# Shaping a nanobody against reductive dehalogenase subunit A

The target is bacterial reductive dehalogenase subunit A, possibly a single domain of it: MTVTRFQDFPLADRDREWDGDSAEQRVRKWAGAEDEPNAAYRDAHVWYDGEKPENFTSYKLLFADVIGGELKAVPRAVMAAGNVMQGGRGGVDLPPGDIDRVKNHLARYYQKMGETAPWDR

The starting nanobody, numbered sequentially along its chain: QVQLQESGGGLVEAGGSLRLSCLGSGLISSLLIMGWFRQAPGKEREFVASIFIDTGITNYADSVKGRFTISRDNAKNTVYLQMSSLKPEDTAVYYCAGLDEKNTEVWGQGTQVTVSS

Predicted complex (target, then binder):
């Protein structure tokens, strides 16, 4: 797994409902990635399997949606991902160096939302 | 979409044990991770334990380490929480939750666990 770089996407409204299936379809179309994944599609996820970058199933923890034609980080999606990273110290299926980078990536969006990530509380 | 149903809650004496079950209506193998959360009256919901469905790697809150064990049985489409050495502080509604690979959450309705002293 490889952690994607933080891109500082604008935030969607805090109360926007999150549906990963619908968001993925909009992101796929927006990115021009309907036939195969590309960098724009990858950037909407927290991590991906760098050994199989051509497979859509290699991309995990989608956190962004296309709203008004613009890619935005969705607060509820960020918090959904943050919940599963709690308590994770080598207990998640990531290389040890990637665990800290995933947490740092998510924590920057928590800070943008005016929140503290669960592992920093 | 998978739907989750908890069972196994109840009243137990301190020091006792309970096993919670979380049954999926669709295949839990379609989920990335499943876990248990709990909420005591007047408190925020807190993480208890999680398990990655494919690998079986587990994570626990510090407050339950050594006392609680999460496991899965993909053939029965079920995740379990074995609770032992229960304390009154463990009293809460326990929620099963899952997250798919597209980061969509699914939650059960909760099951009450009450630990009497």
């Amino acid at each position: 797994m490889t952690v994607t770089r933080f891109q500082d996407f604008p935030l969607a409204d805090r109360d926007r409902e999150w549906d990963g299936d619908s968001a993925e379809q909009r992101v796929r179309k927006w990115a021009g990635a309907e036939d195969e994944p590309n960098a724009a599609y990858r950037d909407a996820h927290v991590w991906y399997d760098g050994e199989k970058p051509e497979n859509f199933t290699s991309y995990k923890l989608l956190f962004a949606d296309v709203i008004g034609g613009e890619l935005k980080a969705v607060p509820r999606a960020v918090m959904a991902a943050g919940n599963v990273m709690q308590g994770g110290r080598g207990g998640v299926d990531l290389p040890p160096g990637d665990i800290d980078r995933v947490k740092n990536h998510l924590a920057r969006y928590y800070q943008k939302m005016g929140e503290t990530a669960p592992w920093d509380r | 979409q998978v739907q989750l149903q908890e069972s196994g809650g109840g009243l137990v004496e301190a020091g006792g044990s309970l096993r919670l079950s979380c049954l999926g209506s669709g295949l839990i193998s379609s989920l990335l991770i499943m876990g248990w959360f709990r909420q005591a009256p007047g408190k925020e919901r807190e993480f208890v334990a999680s398990i990655f469905i494919d690998t079986g790697i587990t994570n626990y809150a510090d407050s339950v380490k050594g006392r609680f064990t999460i496991s899965r049985d993909n053939a029965k489409n079920t995740v379990y929480l074995q609770m032992s050495s229960l304390k009154p502080e463990d009293t809460a509604v326990y929620y099963c939750a899952g997250l798919d690979e597209k980061n969509t959450e699914v939650w059960g309705q909760g099951t009450q666990v009450t630990v009497s002293s």

All structures here are modelled, and every verdict on binding comes from computation rather than measurement.

## The CDR3 loop

The nanobody's N103 rests against target L61 and hydrogen-bonds to the backbone of target L62 and A77, while its own backbone bonds to target W18. Is N103->G a gain-of-affinity mutation?

Prediction: No, it reduces affinity. The model finds no reliable binding arrangement. Glycine has no side chain to bond with and makes loops more flexible, and either could matter. The starting design remains the parent sequence, the best so far and the base for the next mutation.

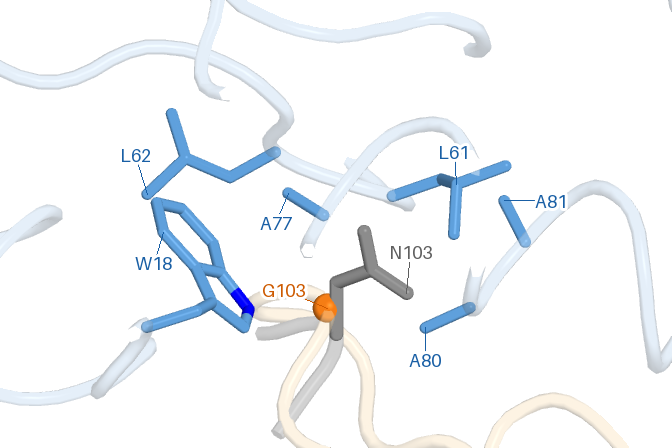
N103->G near target W18, L61, L62 and A77, with the old side chain gray, the new one orange and target residues blue. Here and below, any dashes link polar atoms that lie close in one sampled model; the text goes by what most predictions agree on, which may be fewer bonds.

Binder K102 lies against target G20 and D21, forming a salt bridge with the latter. Is the K102->Q design a poorer binder than the parent sequence?

Prediction: No, an equivalent binder. Glutamine gives up the salt bridge but touches target G20, D21 and E24, so a long polar side chain seems sufficient even without charge. Lysine stays.

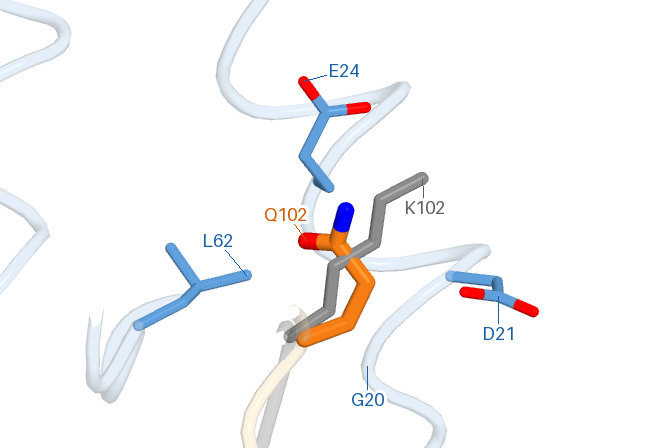
K102->Q beside target G20, D21 and E24.

Binder E101 leans on target K60 and pairs with its positive charge. Could you tell me whether E101->V is likely to hurt the interaction?

Prediction: Yes, it likely hurts, and the mutation is dropped. No convincing complex emerges. Valine cannot form the salt bridge, but that need not be the cause, since its branched shape may simply suit this bend of the loop poorly.

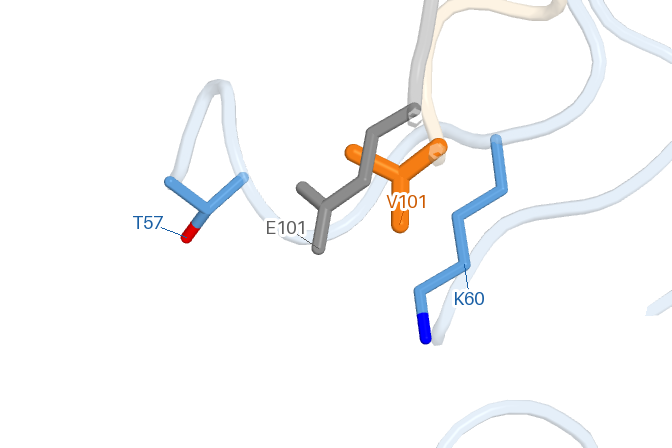
E101->V with target T57 and K60.

Back at binder N103, the amide bonds to the backbone of target L62 and A77. Would the N103->M design outcompete the parent sequence?

Prediction: No, plausibly it would lose. Its placement on the target is uncertain. Methionine is longer and cannot donate those hydrogen bonds, probably a poor match for a niche lined with backbone groups.

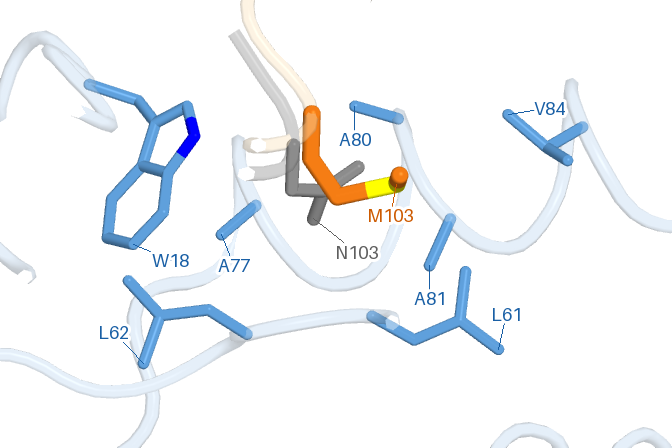
N103->M among target W18, L61, L62, A77 and A81.

Binder E105 sits against a target helix, touching A80 and hydrogen-bonding to N83. Does E105->H gain affinity?

Prediction: No, affinity falls, so glutamate is kept. The variant has no dependable docked structure. Histidine can hydrogen-bond too, but its stiff ring may not reach target N83 as the flexible carboxylate side chain does.

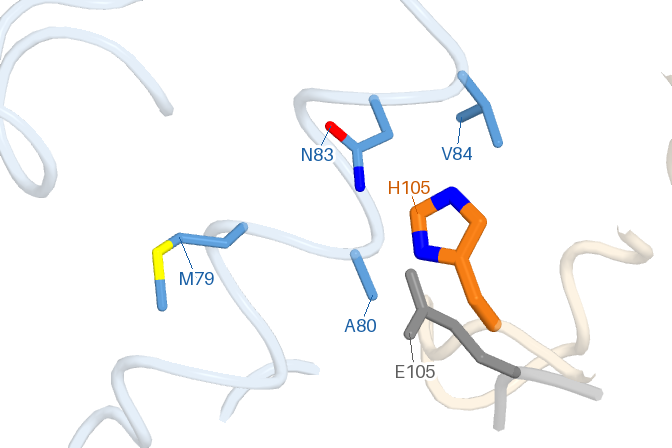
E105->H laid onto the earlier design's pose, near target A80 and N83.

## CDR1 and CDR3 around the target's helices

In CDR1, binder I33 makes a hydrophobic contact with target V84. Is the I33->R design a poorer binder than the parent sequence?

Prediction: Yes, a poorer binder, and it is set aside. The model cannot place it with confidence. A long, charged arginine is probably costly to bury against this nonpolar surface.

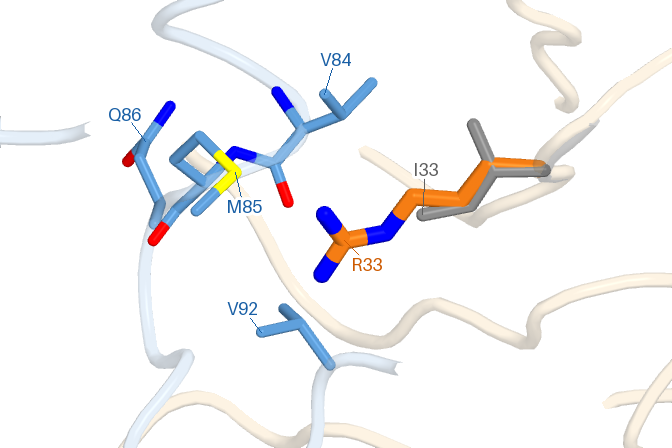
I33->R superimposed on the earlier design's pose, beside target V84 and M85.

Binder D100 lies close to target D21, putting two negative charges together. Is D100->A likely to hurt the interaction?

Prediction: Yes, it likely does, and aspartate stays. No trustworthy arrangement is found. Removing a repulsion would normally help, so the contacts do not explain this result. Perhaps the aspartate helps hold CDR3 in shape.

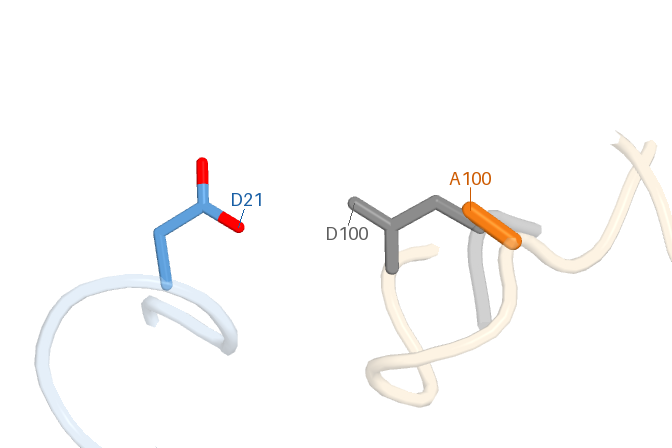
D100->A near target D21.

Binder N103 still touches target L61 and bonds to target W18, L62 and A77. Would N103->S outcompete the parent sequence?

Prediction: Yes, plausibly it would, and it becomes the new parent sequence. Serine keeps the bonds to target W18 and L62, loses the one to A77, and nestles against W18. Binder E101 and K102 gain backbone hydrogen bonds to target L61 and W18 respectively, and binder L99 reaches target A81, though K102 packs less against target D21. A small polar side chain seems to let the loop settle closer while preserving a bond that glycine and methionine cannot make.

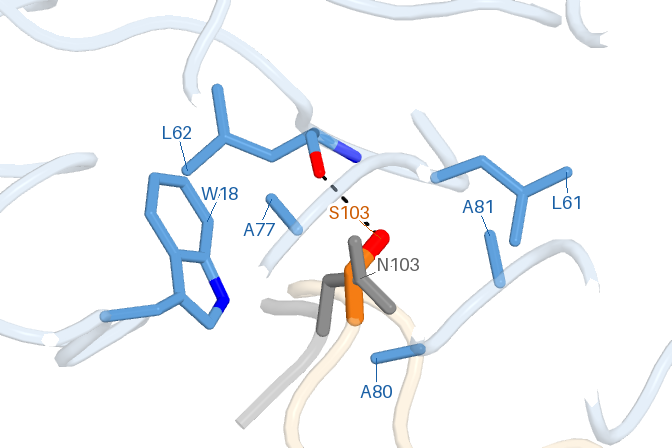
N103->S with target W18, L61, L62 and A77.

## CDR2 and the target's glycine-rich stretch

Binder S50 only grazes target G87 and G88, where a helix gives way to a loop. Is S50->T a gain-of-affinity mutation?

Prediction: Yes, affinity improves, and T50 joins S103 in the parent sequence. Threonine packs against target G87, its extra methyl probably filling space beside a residue with no side chain. Binder L99 also picks up target L61 and M85, while binder I33 and N59 lose contact with target V84 and G87 respectively. Some of the benefit may come from this resettling.

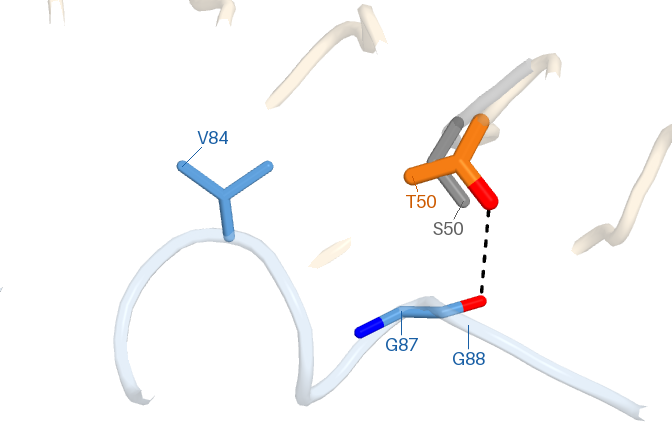
S50->T next to target V84, G87 and G88.

## CDR3 between the target's loops and helices

Binder S103 lies against target W18, bonding to it and to the backbone of target L62. Is the S103->T design a poorer binder than the parent sequence?

Prediction: Yes, a poorer binder, so serine remains. Threonine keeps both bonds and adds contacts with target A77 and A81. However, binder L99 loses target L61 and M85, and binder E101 loses its backbone bond to target L62. The added methyl seems to nudge the loop out of place.

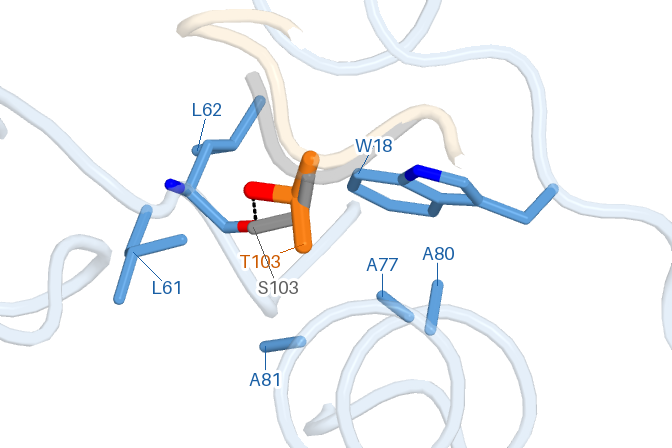
S103->T among target W18, L62, A77 and A81.

Binder L99 occupies a hydrophobic patch formed by target L61, A81, V84 and M85. Could you say whether L99->Q is likely to hurt the interaction?

Prediction: Yes, it likely hurts, and it is not adopted. The nanobody docks differently, with glutamine hydrogen-bonding to target N83. A polar amide is presumably a poor substitute for leucine on so greasy a patch.

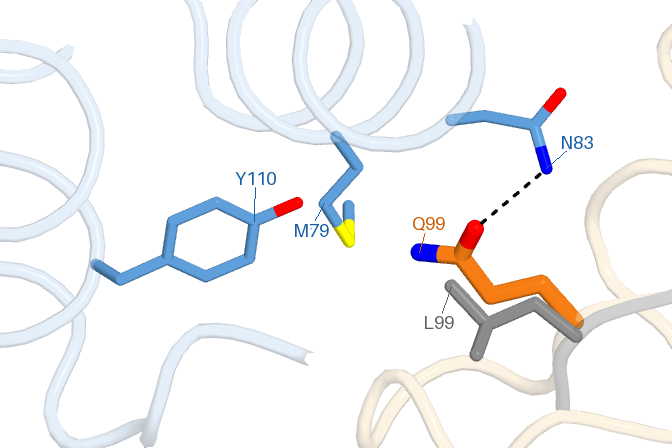
L99->Q near target M79, N83 and Y110, with the old binder laid onto the new pose.

Another design gives binder L99, with those same four contacts, an aromatic ring. Would L99->F outcompete the parent sequence?

Prediction: No, plausibly it would lose by a wide margin. The nanobody shifts, leaving phenylalanine against target N83 and V84. Binder F37 and F52 find new contacts, but binder L32 leaves target W47, binder F47 leaves target G87, and the E101 backbone bond to target L62 breaks. The ring is probably too bulky to seat as leucine does.

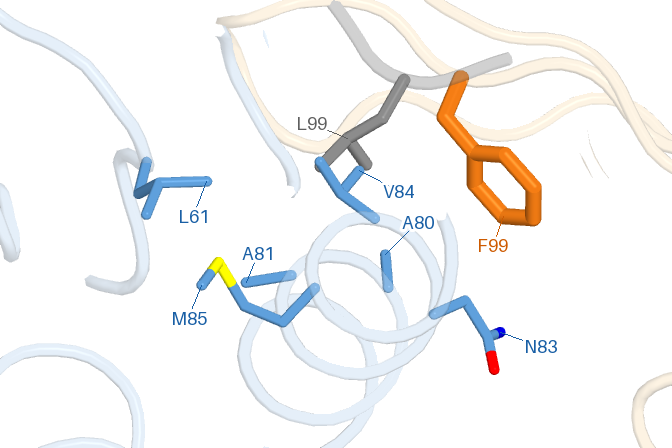
L99->F with target L61, A81, N83, V84 and M85.

Methionine is nearer in size to binder L99, which spans the patch from target L61 to M85. Does L99->M gain affinity?

Prediction: No, affinity drops sharply, and leucine stays. Methionine touches target A80, A81 and V84 but misses L61 and M85. Despite gains at binder I33, F52 and N59, the L32 contact with target W47 and the E101 bond to target L62 are again lost. The patch appears to need leucine's branched shape as well as its hydrophobicity.

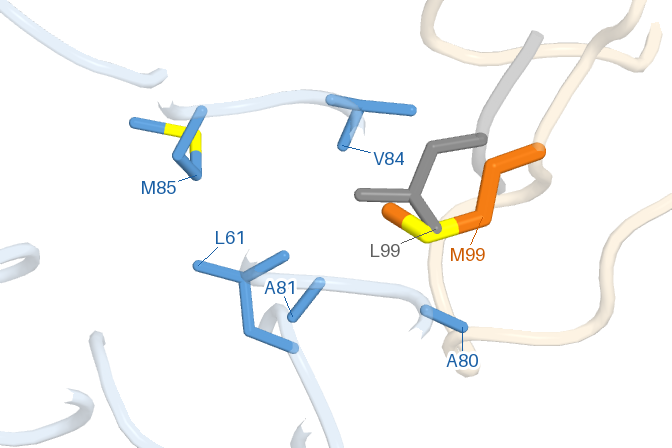
L99->M against target L61, A80, A81, V84 and M85.

Binder S103 bonds to target W18 and L62, and S103->N restores the original residue, now alongside T50. Is this design a poorer binder than the parent sequence?

Prediction: Yes, a far poorer one, and the reversal is discarded. The model no longer settles on a reliable complex. Asparagine probably needs more room than the closely seated loop allows, and T50 does not make up for losing serine.

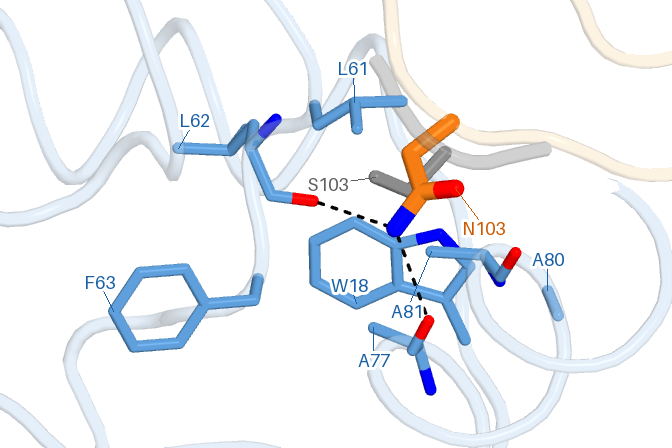
S103->N near target W18, L61, L62 and A77.

Binder K102 now touches target G20 and E24, forms a salt bridge with D21 and bonds through its backbone to W18. Is K102->F likely to hurt the interaction?

Prediction: Yes, badly, so lysine is retained. Phenylalanine keeps the backbone bond and lies against target G20, D21 and E24, but binder L32, L99 and E101 lose packing with target W47, L61 and K60 respectively. Since glutamine was tolerated earlier, the likelier problem is a rigid, nonpolar ring on an acidic surface, rather than lost charge alone.

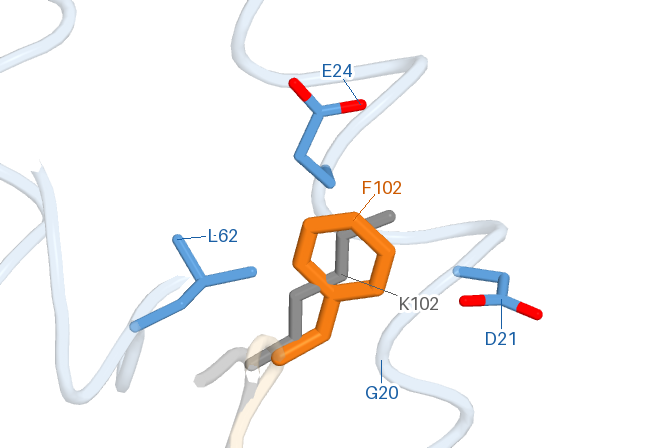
K102->F beside target G20, D21 and E24.

## CDR1 and CDR3 around target K60 and L61

Binder L32 fits against the nonpolar side chains of target W47 and L61. Would L32->Y outcompete the parent sequence?

Prediction: No, plausibly it would lose heavily, and L32 stays. No credible docking is found. Tyrosine's larger ring and polar hydroxyl may not fit the space that leucine fills.

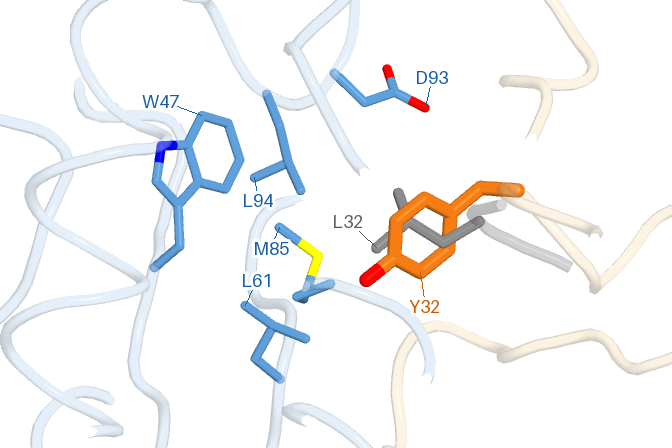
L32->Y near target W47, L61 and M85.

Binder E101 packs against target K60 and forms a salt bridge with it, while its backbone bonds to the backbone of target L61 and L62. Is E101->P a gain-of-affinity mutation?

Prediction: Yes, affinity improves, and the parent sequence now carries T50, P101 and S103. Proline gives up the salt bridge but preserves the packing and both backbone bonds, and binder S103 gains contact with target A77. Its ring may fix the loop in a shape suited to binding, as valine could not. Backbone geometry seems to count for more here than charge.

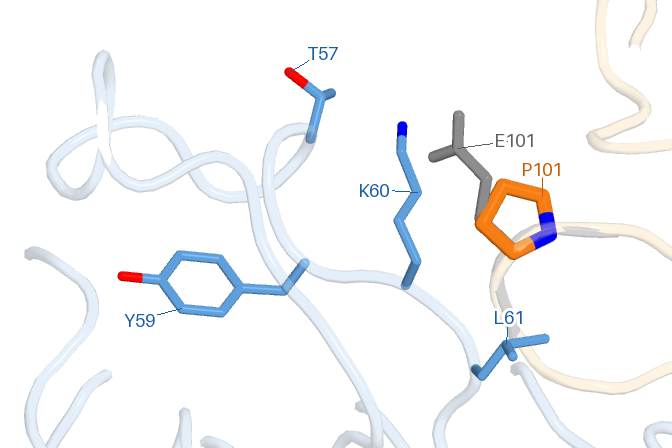
E101->P with target Y59, K60 and L61.

## The contacts near target G20 and V84

Binder T104 only brushes target W18 and G20. Is the T104->N design a poorer binder than the parent sequence?

Prediction: No, an equivalent binder, and threonine stays. Asparagine hydrogen-bonds to the backbone of target G20. Binder N59 gains target G87, L99 trades target M85 for A80, and S103 loses target A77. The gains and losses appear to cancel.

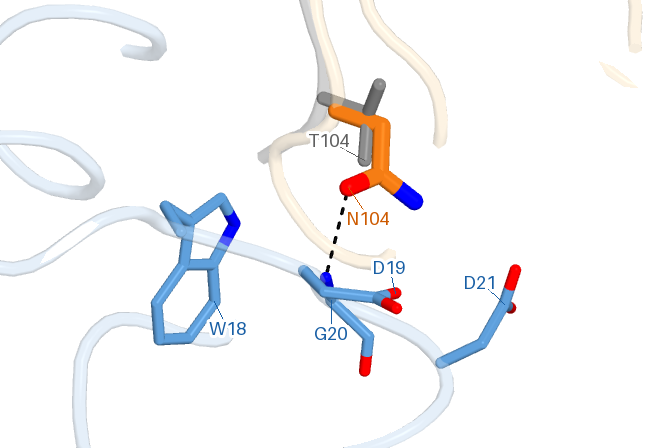
T104->N beside target W18, D19 and G20.

In the current parent sequence, binder I33 rests on target V84 and M85. Could you tell me whether I33->E is likely to hurt the interaction?

Prediction: Yes, severely, and it is rejected. The model yields no dependable complex. Together with the arginine result, this suggests that the nonpolar surface disfavors charge of either sign.

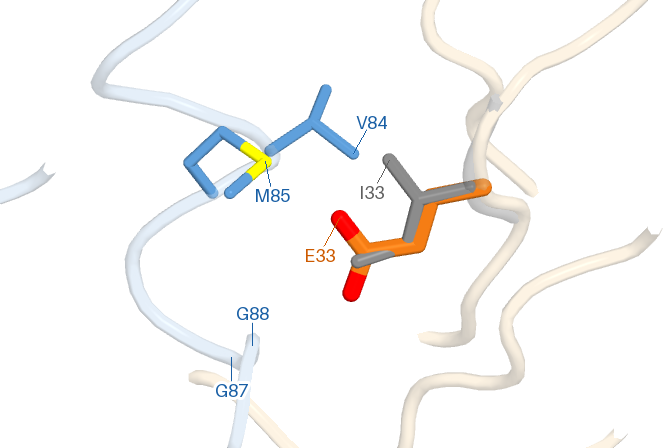
I33->E laid onto the earlier design's pose, near target V84 and M85.

## What the target wants from a binder

The best design carries S50->T, E101->P and N103->S: QVQLQESGGGLVEAGGSLRLSCLGSGLISSLLIMGWFRQAPGKEREFVATIFIDTGITNYADSVKGRFTISRDNAKNTVYLQMSSLKPEDTAVYYCAGLDPKSTEVWGQGTQVTVSS

It is predicted to bind far better than the starting nanobody, with a confidently modelled interface.

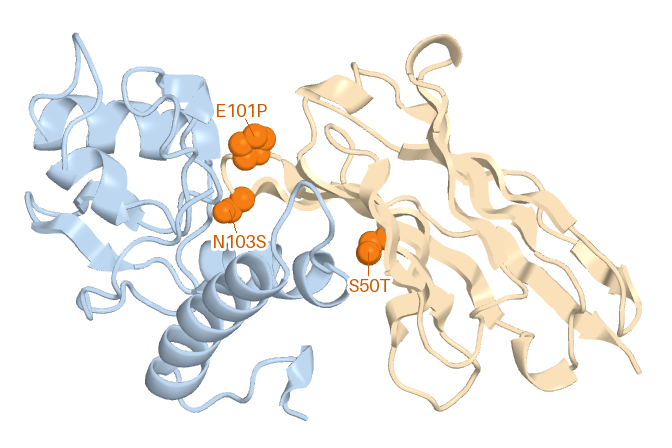
The whole final complex, with the target pale blue, the binder pale orange and side chains that differ from the start as orange spheres.

The predictions favor a hydrophobic core of branched side chains: binder L32 on target W47 and L61, I33 on target V84 and M85, and L99 on target L61, A81, V84 and M85. They disfavor charge at 33, tyrosine at 32, and polar, aromatic or unbranched replacements at 99.

In CDR3, they favor a closely seated loop that bonds to target W18, L61 and L62, largely through its backbone. That means proline at binder position 101 and a small, unbranched hydroxyl side chain, serine, at 103. Position 102 suits a long polar residue facing target D21 and E24, so avoid phenylalanine there. Position 104 accepts threonine or asparagine. D100 and E105, the latter bonded to target N83, are worth keeping, though each faced only one alternative.

In CDR2, the predictions favor T50, which in the final model both touches target G87 and bonds to its backbone. Binder F37, F47, F52, T55, I57 and N59 extend the interface, mostly along target M85 to L94, but were never varied. Throughout, be wary of adding a local contact at the cost of dislodging the hydrophobic core or the CDR3 backbone bonds.